User: Which surface of the target does this antibody Fv cover? The target is a regulatory protein from an unclassified Geomicrobium, possibly just one domain.

Target: MNDKPTNIGFGNIVPGERIISIVHADSAPTKRIVQESKERKMCIDATNGRKTRSIILMDSNHVVLSAIHLRRSAIVLAMNKENI

Starting design: VH: EVQLQESGPSLVKPSQTLSLTCSVTGDSVDSRTWNWIRKFPGNKLEYMGYISFDDKTKYNPSLESRISITRDTSKNQYYLQLNSVTTEDTATYFCARENRYSGLDYWGQGTTLTVSS VL: QAVVTQESALTTSPGETVTLTCRSSTGAITEDDEINWVQEKPDHLFTGLIGGENIRVPGVPARFSGSLIGDKAALTITGAQTEDEAIYFCALEIGDLWVFGGGTKLTVL

Predicted starting complex, target first:
Amino acid sequence: MNDKPTNIGFGNIVPGERIISIVHADSAPTKRIVQESKERKMCIDATNGRKTRSIILMDSNHVVLSAIHLRRSAIVLAMNKENI
Amino acid sequence: EVQLQESGPSLVKPSQTLSLTCSVTGDSVDSRTWNWIRKFPGNKLEYMGYISFDDKTKYNPSLESRISITRDTSKNQYYLQLNSVTTEDTATYFCARENRYSGLDYWGQGTTLTVSS
Amino acid sequence: QAVVTQESALTTSPGETVTLTCRSSTGAITEDDEINWVQEKPDHLFTGLIGGENIRVPGVPARFSGSLIGDKAALTITGAQTEDEAIYFCALEIGDLWVFGGGTKLTVL
């Protein structure tokens, strides 16, 4: 659906159509997903040192860590109003 | 039920290092964010810093040269280390869980530290 | 450095509605801010009350509610009870770090 670049914070961009899901970062299942992606060297930390607030699962099996809140305005996978 | 318990010395001499432990039951330090806060005489709260589920830490700038927060997930504990203490570090120290919905929702009972020669 | 400001003391009576406020030196508090209200009872008994705008911690009585009023965050106790006598702290998350207000001593007479 979304061929346009999606801002994931701090000027970082991913292709929106390649996002499988975005989830909140604060549960034990997400910790396992992040740890496994790091072991496979498939984890991209795009937080710029800020708290990880969302975890973006890509269709390439990359896991992207973002400081962007999952607010209602950011629920559409292509856009986020916050400039973090 | 989530419970947090601070433990450590009640008296430390100036220039020494304070080391405190927070033991967590009912939740895992592998999730959420875990905080240290202290309360000075006179009812002033000072936020000290956190360690998150993904091992990110951030500290109050006023403490940044002296503070370290770490965790041991196998023991379900997290720790505060404060170097080069002075009498101004005399306070009651609290650990607290941070939940993204409810904020700083569960606190330990606190442990009082006196820094005195 | 950000400063969070609260009333130093308020007095109310059982059954009355009282509102505590929280102001930030960094600007208006909005629904995009992370706000936390905590209660301190003797001896250092801290419990979370309200997260976000109005998310009660499980077990917190329904008489406690959070809101935004103008540029401030507010904690309202509707039908105050004698056991509500405590110190109430507001905290605002700024730059991933919590900044506490000075606390409001609520007396219920």

Advisor: It covers a largely positive patch: the loop carrying target Arg50, Lys51 and Thr52, neighbouring Arg53, the stretch from His24 to Lys31, and His69 and Arg71. All structures and binding effects here are a model's predictions, not measurements. Binder residues are marked heavy or light, and numbering runs sequentially along each chain.

User: Do heavy p.Asp54Tyr and p.Glu98Ser give better affinity than the start?

Advisor: No, predicted affinity is far poorer. Heavy Asp54 in CDR-H2 originally hydrogen-bonds to target Thr52, and heavy Glu98 in CDR-H3 forms a salt bridge with target Lys51. Removing two acids plausibly hurts against this basic loop, but the variant has no reliable pose to inspect. The start remains the best design so far.

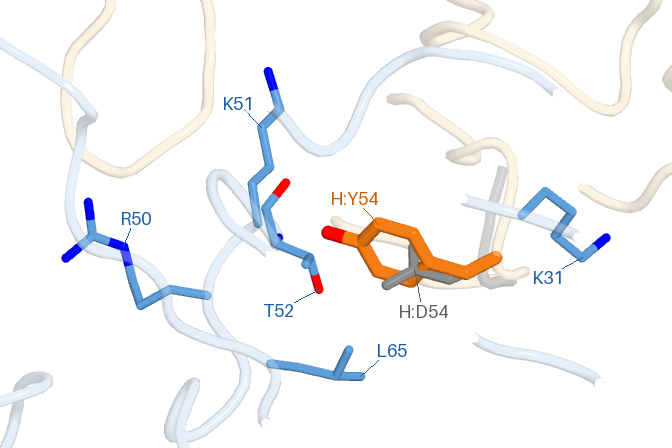
Heavy p.Asp54Tyr is overlaid on the earlier pose, with the old side chain gray, the new one orange, and target residues including Lys51 and Thr52 blue. The close-ups each come from a single predicted structure, whose polar contacts are dashed; the text goes by what most predictions agree on, which may be fewer bonds.

User: Is heavy p.Phe53Tyr with p.Arg100Leu predicted to be an improvement?

Advisor: No, roughly equal, so neither is kept. Heavy Phe53 rests against target Ala25, Lys31 and Thr52; tyrosine trades Thr52 for Asp26 and hydrogen-bonds to the Ala25 backbone. Heavy Leu100 loses arginine's hydrogen bond to target His24 but gains contact with Arg53 and a backbone bond to Asp26. The gains and losses may cancel.

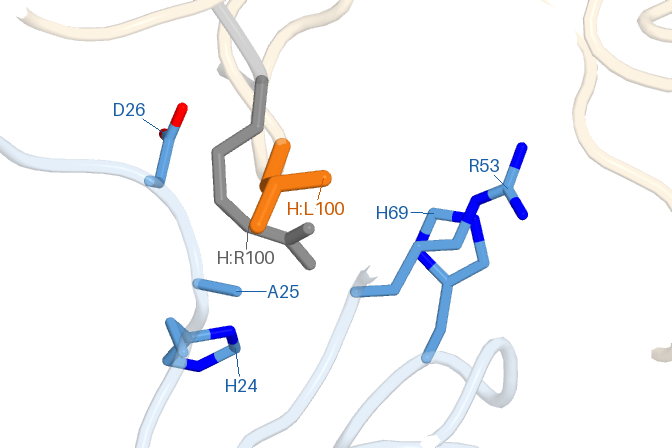
Heavy p.Arg100Leu is shown with target His24, Asp26 and Arg53.

User: Do heavy p.Glu98Gln and light p.Asp96Asn make it bind better?

Advisor: No, predicted binding is far worse, and both are dropped. Amides keep the shape but lack the charge that pairs heavy Glu98 with target Lys51, and light Asp96 in CDR-L3 with target Arg50 and Arg53. The new contacts are uncertain, but charge probably matters at one or both positions.

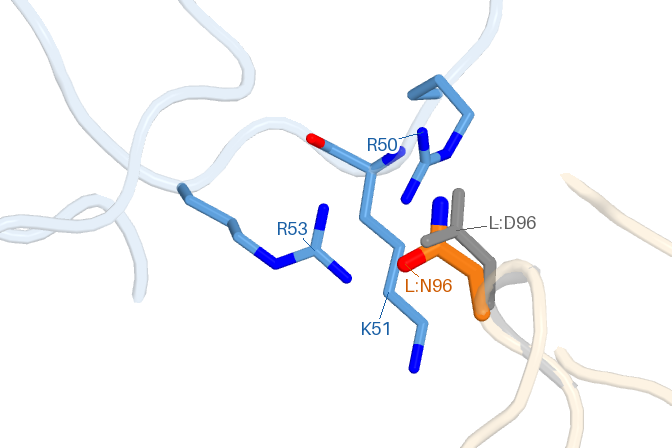
Light p.Asp96Asn is overlaid on the earlier pose beside target Arg50, Lys51 and Arg53.

User: Do heavy p.Asp54Val and light p.Asp32Arg push affinity up or down?

Advisor: Far down, in the prediction, with no dependable pose. Valine cannot make aspartate's hydrogen bond to target Thr52. Light Asp32 in CDR-L1 only grazes target Arg71, but an arginine there might repel it. The start stays.

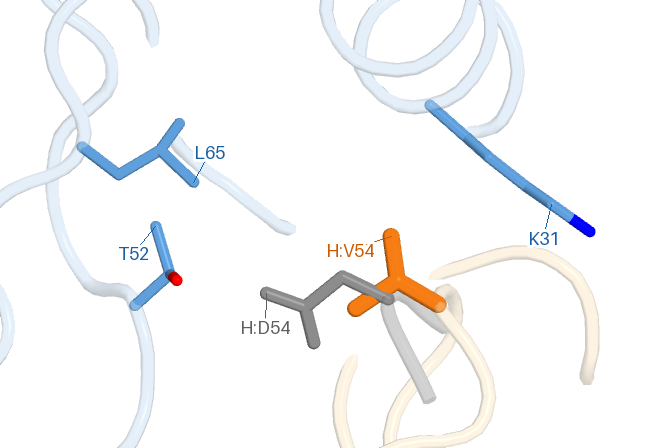
Heavy p.Asp54Val is shown with target Lys31, Thr52 and Leu65.

User: Do heavy p.Arg32Phe, p.Tyr50Leu and p.Asp54Gly make a weaker binder?

Advisor: Yes, it is predicted to be much weaker and is discarded. The swaps remove an arginine near target Asp26, a ring lying against target Lys51, and the side chain bonded to target Thr52. Without a trustworthy pose, the blame cannot be divided.

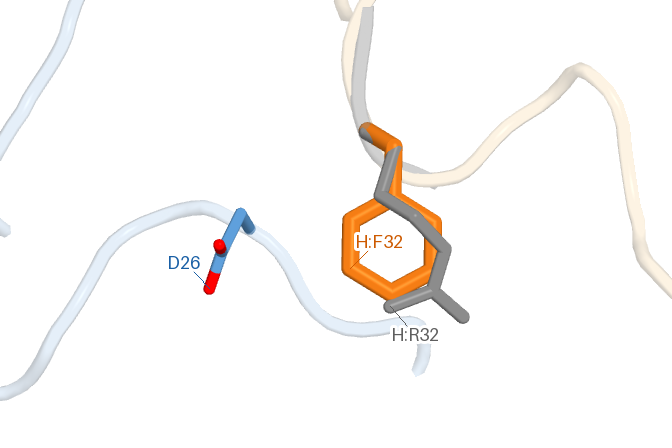
Heavy p.Arg32Phe is overlaid on the earlier pose beside target Asp26.

User: Would you expect heavy p.Ser31His and p.Phe53Leu with light p.Asp32Trp to destabilise the complex?

Advisor: Yes, it is expected to be less stable, so the start stays. Bulkier residues replace the serine touching target Ser27 and the aspartate near target Arg71, while heavy position 53 loses its ring. Crowding or poorer packing could be responsible, though the new arrangement is unclear.

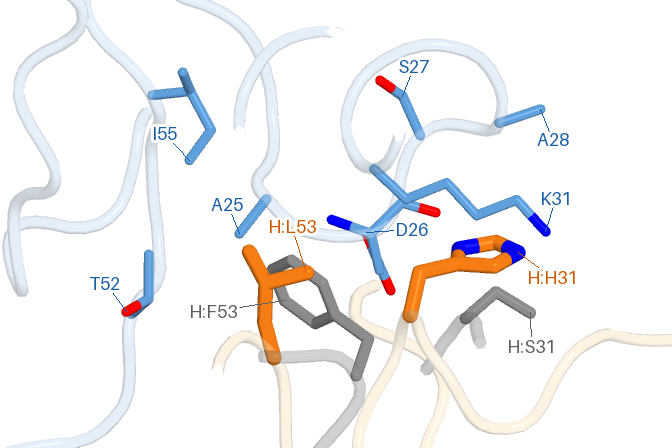
Heavy p.Phe53Leu and p.Ser31His are shown with target Ala25, Ser27, Lys31 and Thr52.

User: Do heavy p.Asp30Gly and light p.Asp32Tyr give better affinity?

Advisor: No, computed affinity is far poorer, and neither is kept. Glycine cannot supply the salt bridge and packing that heavy Asp30 in CDR-H1 offers target Lys31, and tyrosine removes an acid near target Arg71. A poorer charge match is plausible, but the variant cannot be placed reliably.

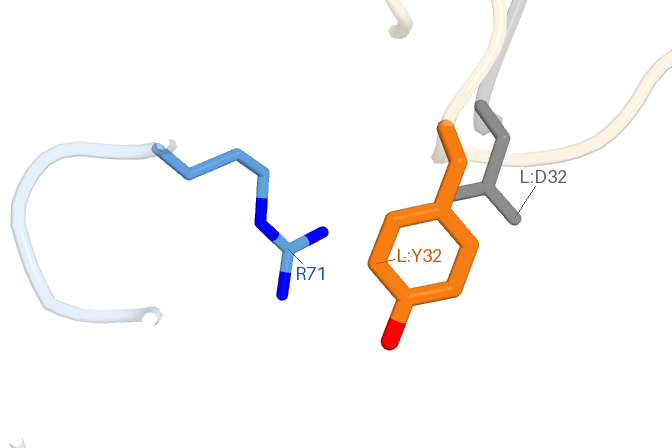
Light p.Asp32Tyr is shown with target Arg71.

User: Is heavy p.Phe53Met with light p.Glu93Gln an improvement?

Advisor: No, it is a predicted step backward and is set aside. Light Glu93 bridges to target Lys51 and Arg53, which neutral glutamine cannot do, and flexible methionine may fit less snugly than the ring against target Lys31. No convincing pose emerges to check either idea.

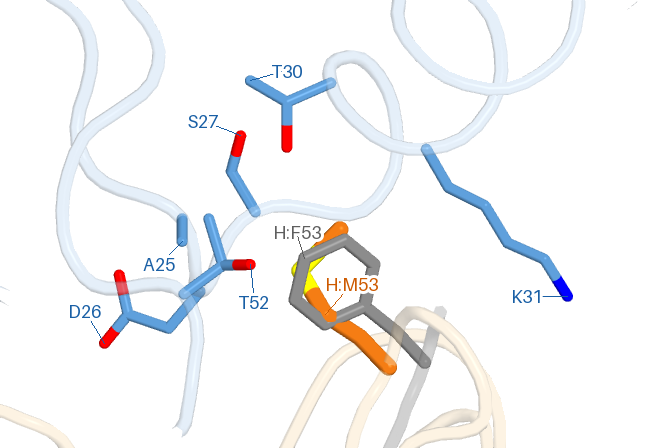
Heavy p.Phe53Met is shown with target Ala25, Lys31 and Thr52.

User: Do heavy p.Tyr50Glu and p.Phe53Ala with light p.Asp96Glu improve binding?

Advisor: No, modelled binding is far worse and the pose is uncertain, so the start stays. Two rings that lie against target Lys51 and Lys31 disappear, and the acid facing target Arg50 and Arg53 lengthens. Extra negative charge apparently does not make up for these changes in shape.

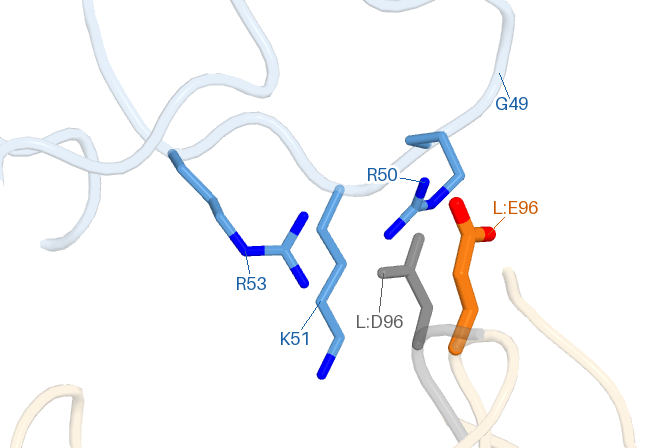
Light p.Asp96Glu is overlaid on the earlier pose beside target Arg50, Lys51 and Arg53.

User: Which way do heavy p.Phe53Ser and p.Lys56Asp push affinity?

Advisor: Down, by prediction, so the pair is dropped. Serine is probably too small to replace the ring's packing, and aspartate cannot keep heavy Lys56's salt bridge to target Asp45. The pose is unreliable, and this variant cannot separate the two effects.

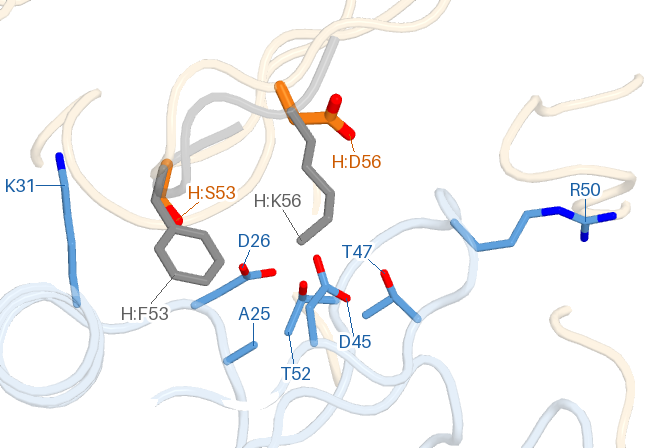
Heavy p.Phe53Ser and p.Lys56Asp are shown with target Lys31, Asp45 and Thr52.

User: Do heavy p.Phe53Trp, p.Arg100Glu and p.Tyr101Glu weaken binding?

Advisor: No, predicted binding is stronger, in fact. Heavy Trp53 keeps contact with target Lys31 and Thr52, reaches Val34 on the helix, and hydrogen-bonds to the Ala25 backbone. In CDR-H3, heavy Glu100 gives up the bond to target His24 for one to His69 and adds backbone bonds to Asp26 and Arg71, though it sits near Asp26's like charge. Heavy Glu101 settles against target His24, which tyrosine only brushes, and forms a salt bridge with Arg71.

A larger ring and a more acidic loop both seem to suit this surface, but neither is isolated. All three swaps enter the best design so far.

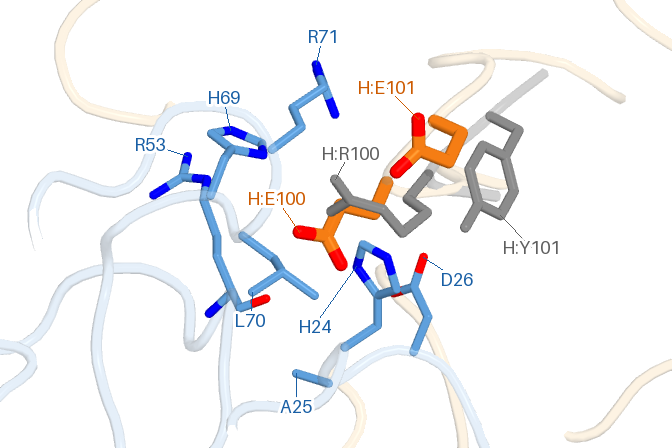
Heavy p.Arg100Glu and p.Tyr101Glu are shown with target His24, Asp26, His69 and Arg71.

User: Would light p.Glu53Met and p.Gly95Glu destabilise that complex?

Advisor: No, it is predicted to be stabilised, and both carry forward. Light Gly95 hardly reaches target Arg50, whereas glutamate lies against it, and heavy Glu100 gains a salt bridge to target Arg71. Light position 53 makes no lasting target contact before or after, so contacts cannot explain any part it plays.

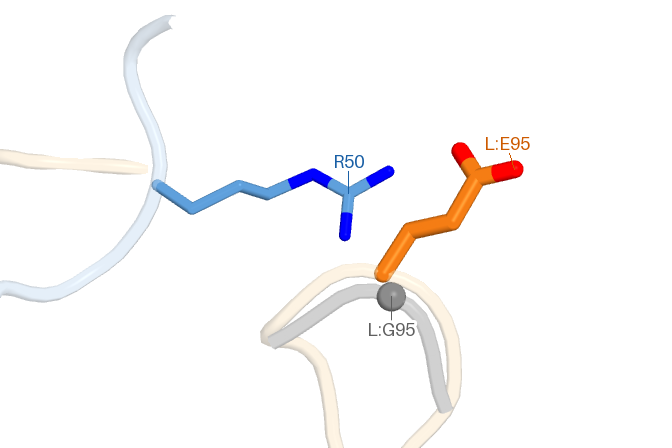
Light p.Gly95Glu is shown with target Arg50.

User: Do heavy p.Lys56Asp and p.Asn99Thr give better affinity than the best design so far?

Advisor: Yes, predicted affinity is better, and both are kept. Their own contacts do not explain it: heavy position 56 loses its bonds to target Asp45, Thr47, Arg50 and Thr52 and now only skims Lys51, while heavy position 99 stays marginal to target Asp26.

The benefit may be indirect, since heavy Thr33 gains a hydrogen bond to target Lys51 and heavy Lys58 no longer sits close to the like charge of target Arg50. The same Asp56 loses alongside heavy Ser53, so its company seems to matter.

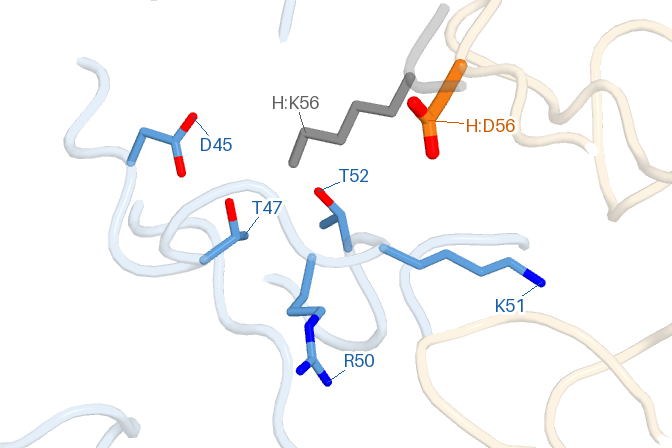
Heavy p.Lys56Asp is shown with target Asp45, Arg50, Lys51 and Thr52.

User: Is heavy p.Tyr50Lys with light p.Glu31Asp and p.Asp32Ser an improvement?

Advisor: No, it is a large predicted step backward, and none is kept. Heavy Lys50 loses tyrosine's contact with target Lys51, which also leaves heavy Thr33 for heavy Ser52 and Asp54. Both light positions keep their contacts with target Arg72, so the likelier culprit is replacing a ring with a positive charge beside a lysine.

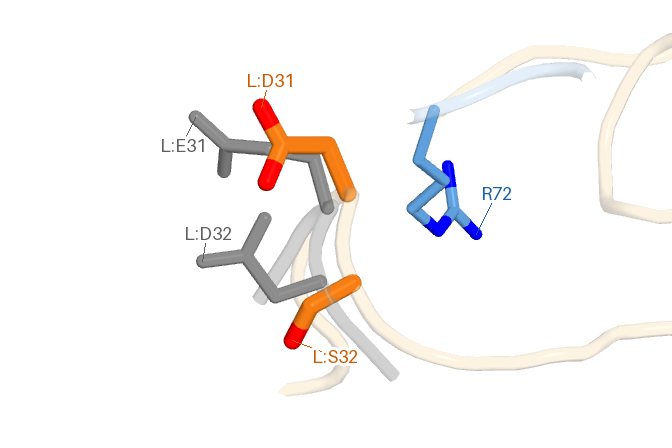
Light p.Glu31Asp and p.Asp32Ser are shown with target Arg72.

User: Does heavy p.Arg32Leu with light p.Glu34Arg and p.Asp96Ser make it bind better?

Advisor: No, computed binding is far worse, with no credible pose, and all are dropped. Light Glu34 pairs with target Arg71 and Arg72, which arginine would probably repel. Serine cannot keep light Asp96's salt bridge to target Arg53, and leucine may disturb heavy Arg32's hydrogen bonding to the target Asp26 backbone.

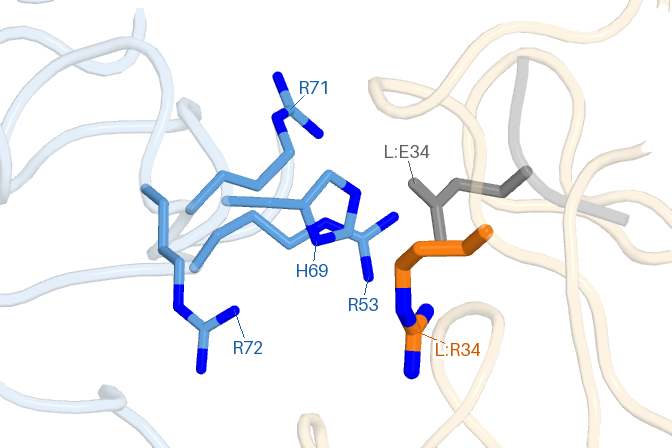
Light p.Glu34Arg is shown with target His69, Arg71 and Arg72.

User: Do heavy p.Ser31Val and p.Arg32Gly move affinity up or down?

Advisor: Neither direction, the prediction suggests, so the best design so far is unchanged. Valine meets target Asp26 more fully than serine does, while glycine loses arginine's hydrogen bonds to that residue. One change may offset the other.

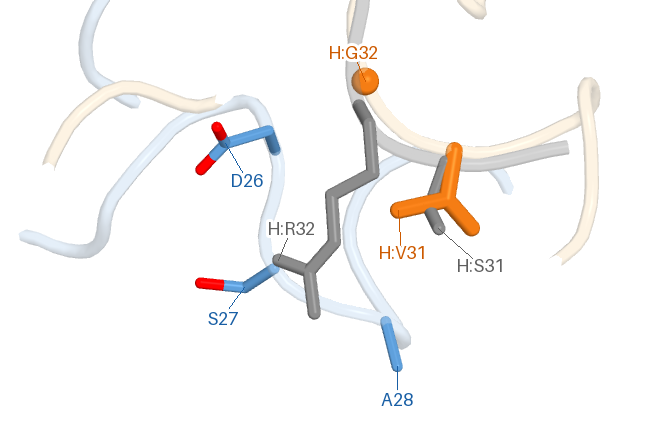
Heavy p.Ser31Val and p.Arg32Gly are shown with target Asp26, Ser27 and Ala28.

User: Do heavy p.Ser31Leu and light p.Asp96Asn make a weaker binder?

Advisor: Yes, far weaker as modelled, and neither is kept. Leucine gains contact with target Ser27 and Ala28, but light Asn96 only grazes target Arg50, Lys51 and Arg53, losing aspartate's packing, hydrogen bond and salt bridge. Heavy Trp53 also slips off target Thr30 and Val34. The missing charge is a likely cause, though leucine may contribute.

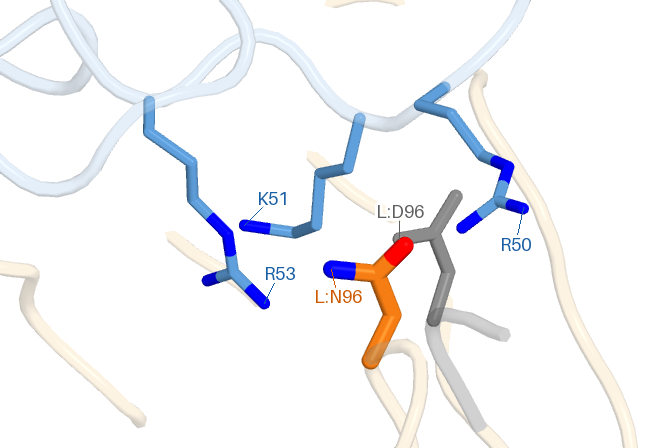
Light p.Asp96Asn is shown with target Arg50, Lys51 and Arg53.

User: Would heavy p.Asp30Asn with light p.Gly52Lys and p.Glu95Asp destabilise the complex?

Advisor: Yes, it is predicted to be less stable, and the swaps are dropped. Heavy Asn30 reduces the salt bridge with target Lys31 to a hydrogen bond. Light Lys52 bonds to the target Leu70 backbone but adds positive charge where glycine borders target Arg71 and Arg72. These costs may outweigh light Asp95's new salt bridge to target Arg50.

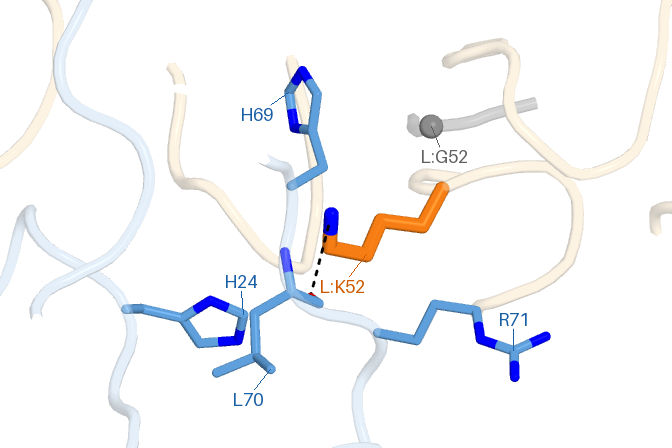
Light p.Gly52Lys is shown with target His69, Leu70 and Arg71.

User: Which design is best overall?

Advisor: It is the one carrying heavy p.Phe53Trp, p.Lys56Asp, p.Asn99Thr, p.Arg100Glu and p.Tyr101Glu, with light p.Glu53Met and p.Gly95Glu. Its predicted binding is far better than the start's, with moderate confidence in the interface.

Final design: VH: EVQLQESGPSLVKPSQTLSLTCSVTGDSVDSRTWNWIRKFPGNKLEYMGYISWDDDTKYNPSLESRISITRDTSKNQYYLQLNSVTTEDTATYFCARETEESGLDYWGQGTTLTVSS VL: QAVVTQESALTTSPGETVTLTCRSSTGAITEDDEINWVQEKPDHLFTGLIGGMNIRVPGVPARFSGSLIGDKAALTITGAQTEDEAIYFCALEIEDLWVFGGGTKLTVL

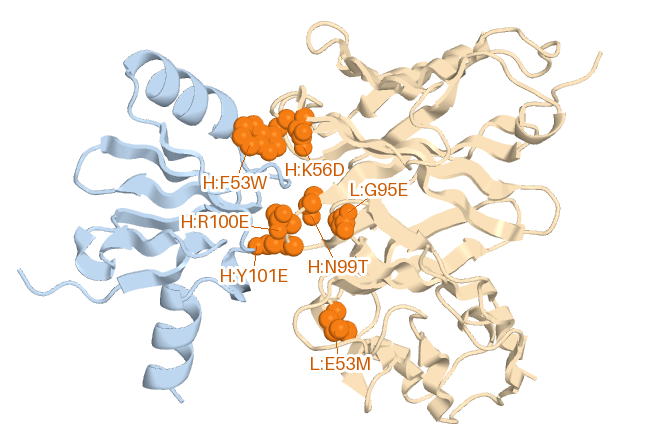
The whole final complex shows the target in pale blue, the binder in pale orange, and side chains that differ from the start as orange spheres.

User: What does this target want from a binder?

Advisor: The predictions favor acids facing its basic residues: heavy Asp30 at target Lys31, heavy Glu98 at target Lys51, light Glu93, Glu95 and Asp96 around target Arg50 and Arg53, and light Glu34 at target Arg71 and Arg72. Heavy Glu100 and Glu101 add hydrogen bonds to target His69 and His24. They also favor aromatic packing, with heavy Tyr50 against target Lys51 and a large ring at heavy position 53 spanning target Ala25, Lys31, Val34 and Thr52.

They disfavor neutralising the salt-bridging acids, replacing those rings with non-aromatic side chains, and adding positive charge near target Lys51 or Arg71. Because every variant combines swaps, each single-position preference remains an inference.